Student: A tryptophan, flanked by a cysteine, stands out in the site we are looking at on this zinc-finger domain-containing protein from Bacillales.

The target sequence: MNKATARLRILDLMDASCVECEHRRDRNANHCWTKCEIGKEINALGTYLGGTKIKKEVKVRTPKDWDKLCMKILKMKREGMLYKDIAAKLGIKNPSCISSQLKKRGLK

The starting minibinder, 72 residues long: MLERDADLIADAIKSGKFDQEFFLRMIRYMREGIGSPMAFHILEKEFGYPFSDEFPDLPDEIADEVIRRLNQ

Computed backbone of the complex, before any changes:
Amino acid sequence: MNKATARLRILDLMDASCVECEHRRDRNANHCWTKCEIGKEINALGTYLGGTKIKKEVKVRTPKDWDKLCMKILKMKREGMLYKDIAAKLGIKNPSCISSQLKKRGLK
Amino acid sequence: MLERDADLIADAIKSGKFDQEFFLRMIRYMREGIGSPMAFHILEKEFGYPFSDEFPDLPDEIADEVIRRLNQ
């Protein structure tokens, strides 16, 4: 099987099975990869395309993680740091995420 | 930063490293809610870009910029 064939198979499976699925809008694929036979086949095809199977390899920050980060961010901001420099220091890929997370907490 | 990521994706599509129709179909699936978590994860895996670390709508922002560049 080549990558072009794998991509076509993924499209066929999603069109046939996922249009009305109650999990179609989930933010992560945990249900699809573990509880759905169609999802398991799509996962295997995606792994063939170039990925690590099953789980995201990047840490997803929880609201509690962001509670702690926002306190650090406010301290760094008071010390005169720009959001882009704060993001780089804290390992945050998108500095605009800082503004959004502060706004959610009423801190900006 | 979104522009740099969009450039990398658009260049991969134009160079034939990533299929344009597949990319557009995955974006459509994410936007229409047709297996969105699988489409999102497949795009992350193929490009190695961790879209899920930032905002729920970050893949849409990158997709819009890639589509805009492809239509230029």

How do they meet?

Tutor: The binder's second and third helices cover a hydrophobic surface that includes target Leu11, Met14 and that tryptophan, Trp33. All structures and binding effects here are computed, not measured. Each round mutates the parent sequence, the best design so far, and only an improvement replaces it.

Student: Binder Lys45, in helix 3, grazes target Gly50 and Thr52. What does Lys45Gln do?

Tutor: It is predicted to be tolerated, and the parent sequence stays. Glutamine lies against target Gly46 and hydrogen-bonds to Thr47, perhaps only replacing bonds to water.

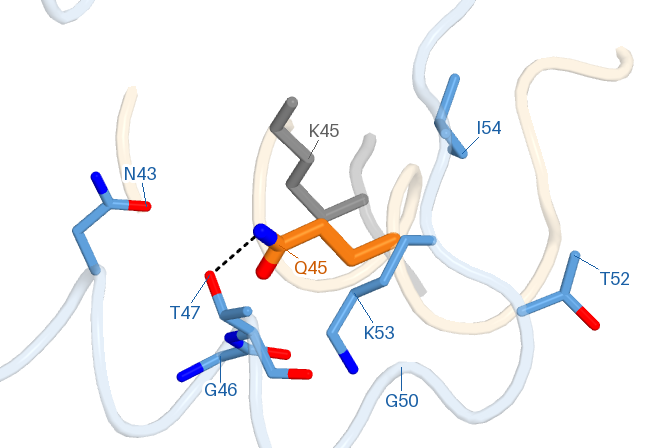
Lys45Gln, with the old side chain gray, the new one orange and target residues, including Gly46 and Thr47, blue. In every panel, a dashed line is a polar contact in that particular model; some don't hold up in repeat predictions, and the text doesn't count them.

Student: Binder Ser36 shares a backbone hydrogen bond with target Arg24. What about Ser36Glu?

Tutor: Predicted binding is about the same. That bond persists and glutamate adds a salt bridge to target Arg25, which may be too exposed to contribute much.

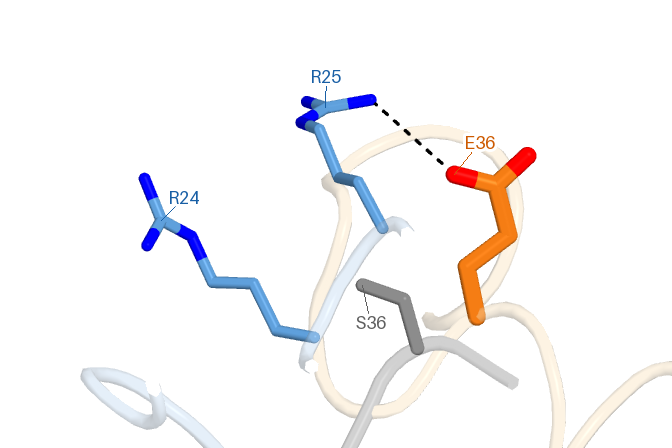
Ser36Glu beside target Arg24 and Arg25.

Student: Binder Phe22 rests on target Arg7, Ile10, Leu11 and Leu49, while binder Gly33 and Glu54 hydrogen-bond to target Arg24 and Lys93, respectively. How do Phe22His, Gly33Leu and Glu54Ser fare together?

Tutor: Predicted binding is weaker, and the binder cannot be placed reliably. Lost hydrophobic packing, a strained loop or a lost hydrogen bond could each be responsible.

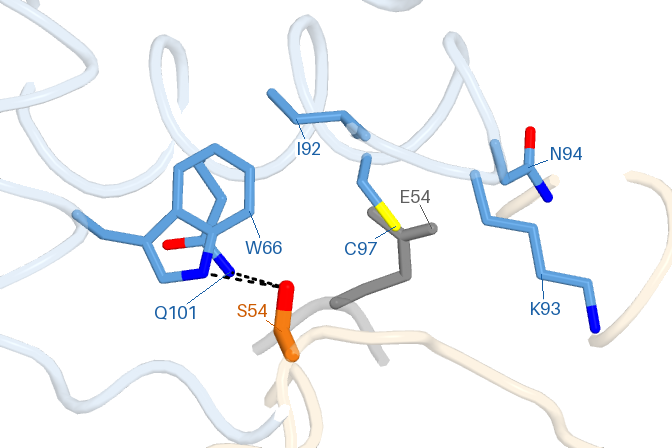
Glu54Ser with target Ile92, Lys93 and Asn94.

Student: Binder Ile42 sits against the target's Ile10 and Ile42. What happens with Ile42Thr?

Tutor: This is a poorer predicted binder, with no dependable bound arrangement. Threonine is probably too small and polar for that hydrophobic patch.

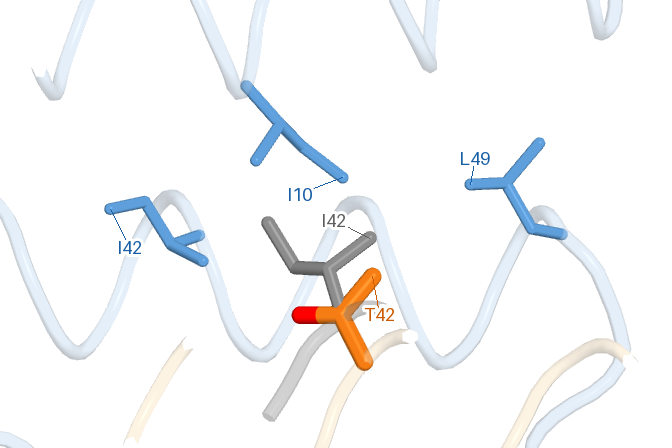
The binder's Ile42Thr with target Ile10, Ile42 and Leu49.

Student: Next come Met38Arg, Lys45Arg and Phe51Ser. Binder Met38 nestles among target Cys18, Cys32, Trp33 and Ile42, whereas binder Lys45 makes only glancing contact and Phe51 none that lasts.

Tutor: The combination is predicted to be damaging and leaves the binder's placement uncertain. A charge in methionine's hydrophobic pocket is a plausible cause, though the round does not isolate it.

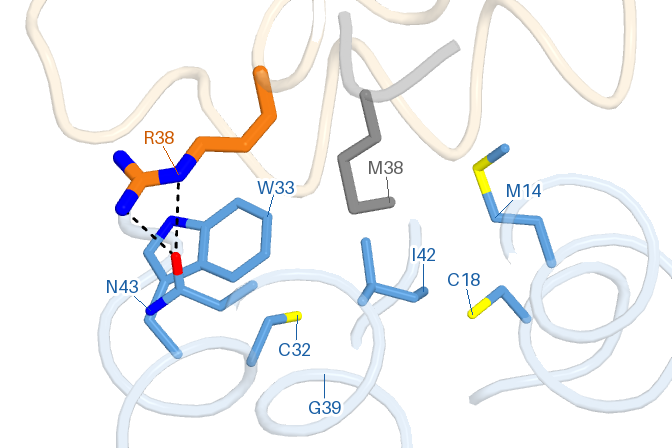
Met38Arg among target Cys18, Cys32, Trp33 and Ile42.

Student: What of Pro37Gln, Lys45Gln and Pro56Arg? Binder Pro37 touches target Asp26, Asn28 and Ala29, binder Lys45 still skims the surface, and Pro56 has no regular partner.

Tutor: Predicted binding is stronger, so all three enter the parent sequence. The binder shifts: its Gln37 meets target Arg27, Asn28 and Ala29, its Gln45 touches target Gly46 and hydrogen-bonds to Asn43, and its Arg56 brushes target Arg27. Removing prolines from helices may let the backbone settle differently. Lys45Gln was neutral alone, but no single mutation can take the credit.

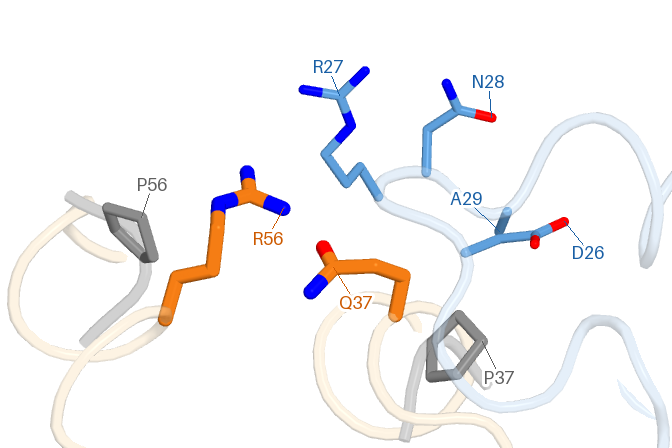
Pro37Gln and Pro56Arg near target Asp26 to Ala29, with the old binder laid onto the new pose.

Student: Binder Glu32 makes backbone hydrogen bonds to target Arg24 and Arg25. How does Glu32Asn compare?

Tutor: It gives a poorer predicted binder. Asparagine hardly reaches target Arg25 and those bonds vanish, perhaps because it supports the end of helix 2 less well.

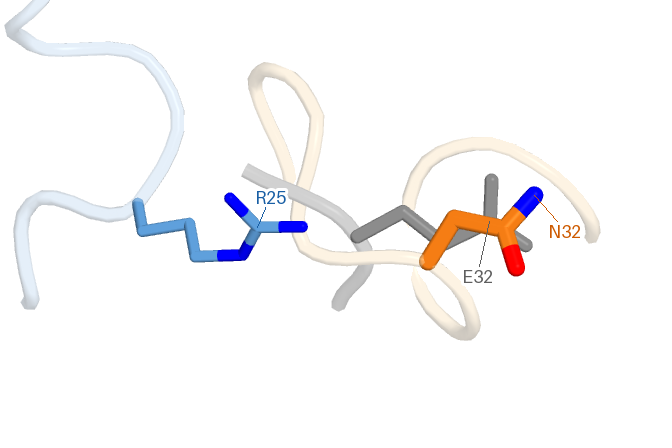
Glu32Asn beside target Arg25.

Student: Binder Ala39, in helix 3, just reaches target Met14. And Ala39Tyr?

Tutor: Predicted binding is weaker. Tyrosine finds no lasting contact, the binder moves, and its Glu32 and Gly33 lose their bonds to target Arg24. The ring may be too bulky here.

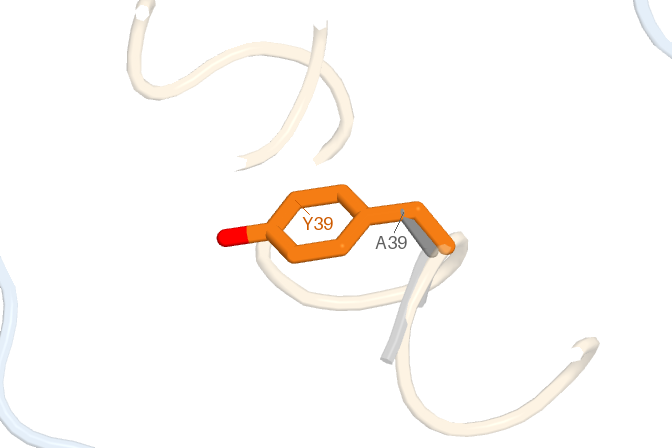
Ala39Tyr, with the old binder laid onto the new pose and no target residue near enough to draw.

Student: Binder Glu46 forms a salt bridge with target Arg7 and touches Leu49 and Ile54. What does Glu46Met change?

Tutor: It is predicted to be tolerated, but is not kept. Methionine retains target Leu49 and makes a backbone bond with Ile54, while binder Arg28 pairs with target Asp15. These gains may offset the lost salt bridge.

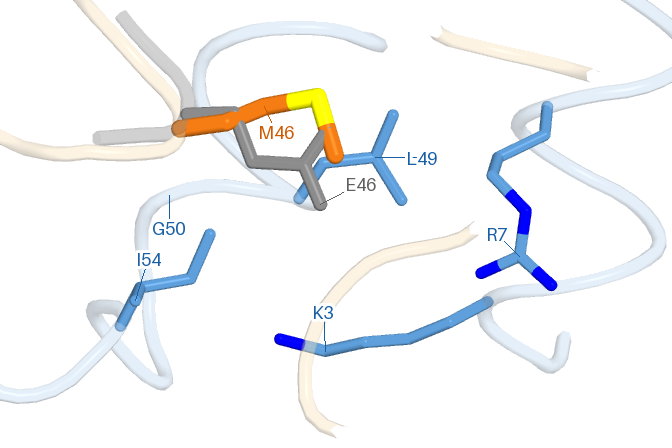
Glu46Met with target Arg7, Leu49 and Ile54.

Student: In helix 1, binder Leu8 lightly touches target Val58. What about Leu8Tyr?

Tutor: That mutation is predicted to be damaging. Tyrosine has no consistent target partner, and the binder shifts, again losing two backbone bonds to target Arg24. It may disturb the packing of the binder's own helices.

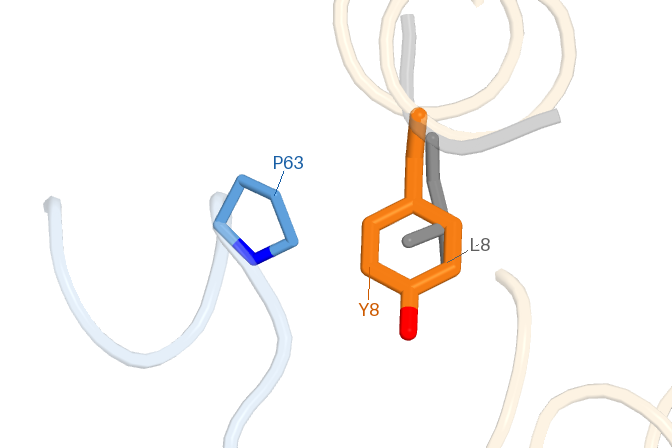
Leu8Tyr near target Pro63, with the old binder laid onto the new pose.

Student: Binder Gly33 bonds to target Arg24, binder Glu46 pairs with target Arg7, and binder Tyr49 leans on target Val60. How do Gly33Val, Glu46Thr and Tyr49Lys do?

Tutor: Together they make a poorer predicted binder. In a shifted pose, valine touches target Val19, threonine keeps only target Leu49, and lysine holds nothing steadily. The lost links to both arginines may matter, but the effects cannot be separated.

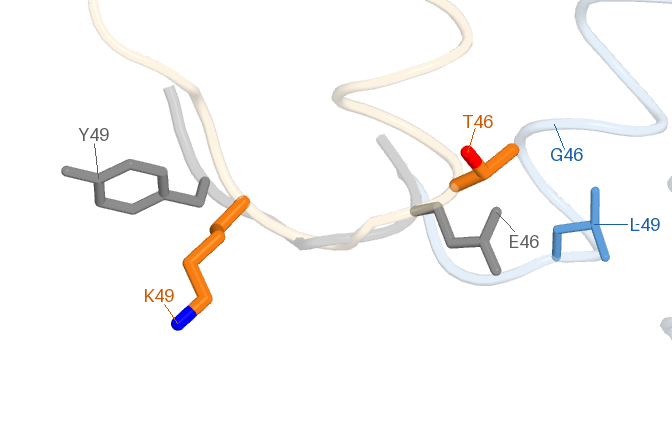
Glu46Thr and Tyr49Lys with target Gly46 and Leu49, the old binder laid onto the new pose.

Student: Binder Ser36 now only brushes target Arg24. What follows from Ser36Tyr?

Tutor: Predicted binding is weaker. Tyrosine makes the same faint contact, while the binder moves and its Gly33 loses the bond to target Arg24. A ring may fit awkwardly beside the loop.

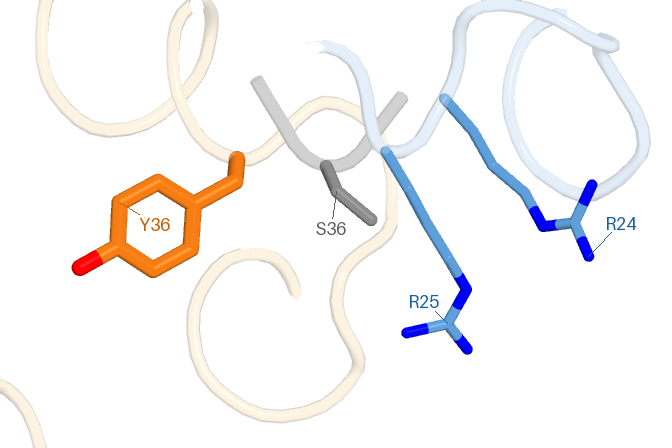
Ser36Tyr beside target Arg24 and Arg25.

Student: Binder Tyr29, in helix 2, lies on target Leu11, Met14 and Asp15, hydrogen-bonding to Asp15 and the Leu11 backbone. What does Tyr29Arg do?

Tutor: Predicted binding is far stronger, and this becomes the parent sequence. Arginine still covers target Leu11 and Met14 and forms a salt bridge with Asp15, replacing the one from binder Arg25. Binder Met26 and Ile34 also gain contact with target Met14. A long chain with a charged tip probably suits this hydrophobic patch edged by an acid.

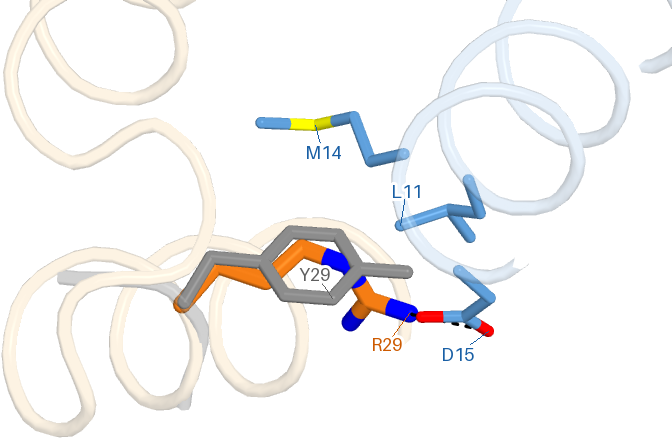
Tyr29Arg with target Leu11, Met14 and Asp15.

Student: Binder Ile42 still rests on the target's Ile10 and Ile42. How about Ile42Val?

Tutor: It is predicted to be damaging. Valine only skims those residues and target Gly46 and Leu49. Together with the threonine result, this suggests that size matters here, even when the side chain stays hydrophobic.

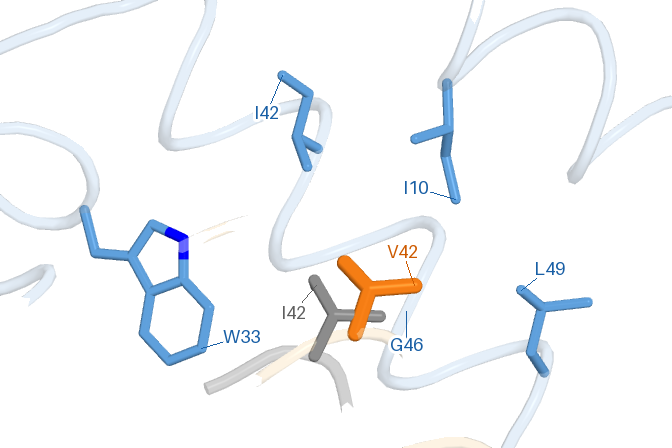
The binder's Ile42Val among target Ile10, Trp33, Ile42, Gly46 and Leu49.

Student: Binder His41 makes slight contact with target Trp33. What happens with His41Glu?

Tutor: It is predicted to be advantageous and joins the parent sequence. Glutamate lies against target Trp33 and hydrogen-bonds to it, plausibly through the indole NH. The binder also shifts, bringing its Ile42 onto that ring and its Met26 onto target Leu11, which may add to the gain.

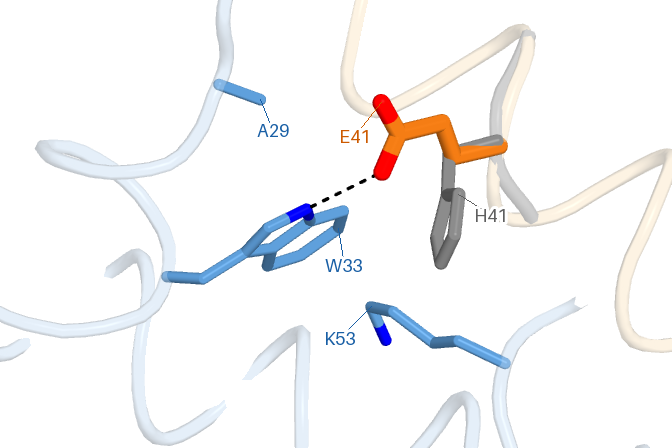
His41Glu with target Ala29, Trp33 and Lys53, the old binder laid onto the new pose.

Student: With binder Glu41 touching and bonding to target Trp33, what does Glu41Asp do?

Tutor: The result is a poorer predicted binder. Aspartate keeps both interactions, so the local contacts do not explain it. Binder Asp57 loses a salt bridge to target Arg27, possibly an indirect cost of the shorter side chain.

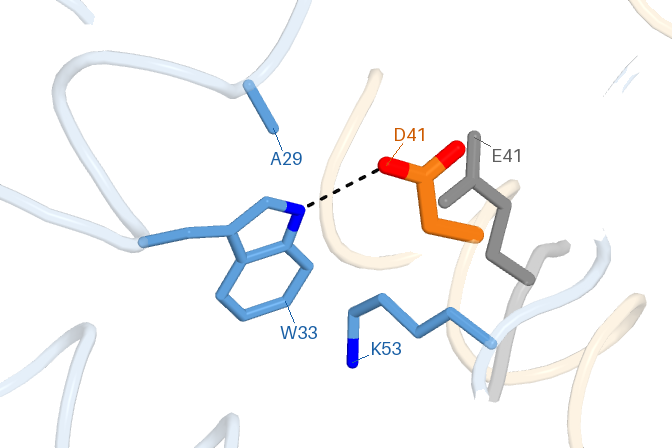
Glu41Asp with target Ala29, Trp33 and Lys53.

Student: Which design is best overall?

Tutor: The one carrying Tyr29Arg, Pro37Gln, His41Glu, Lys45Gln and Pro56Arg. It is a far better predicted binder than the start, with a confidently modelled interface.

Its sequence: MLERDADLIADAIKSGKFDQEFFLRMIRRMREGIGSQMAFEILEQEFGYPFSDEFRDLPDEIADEVIRRLNQ

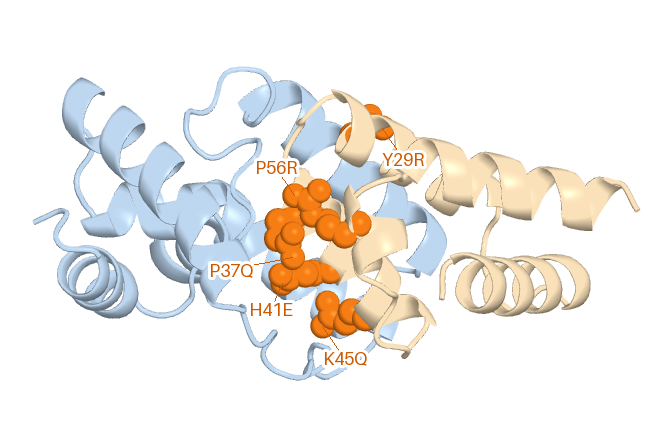
The final complex, with the target pale blue, the binder pale orange and side chains that differ from the start as orange spheres.

Student: So what does this target want from a binder?

Tutor: The predictions favor arginine at binder position 29, spanning target Leu11 and Met14 to reach Asp15, and glutamate rather than histidine or aspartate at binder position 41, facing target Trp33. They favor a full-sized hydrophobic side chain at binder position 42, where isoleucine outdoes valine and threonine. Binder Phe22, Met26, Ile34 and Met38 supply further hydrophobic packing, though none is tested alone, and binder Gln37, Gln45 and Arg56 are supported only as a group. Binder position 46 accepts glutamate or methionine.

They also favor leaving binder residues 32 to 35 as they are, since several poorer predicted binders lose backbone bonds from that stretch to target Arg24. They argue against tyrosine at binder positions 8, 36 and 39, and against assuming that every added hydrogen bond or salt bridge brings a gain.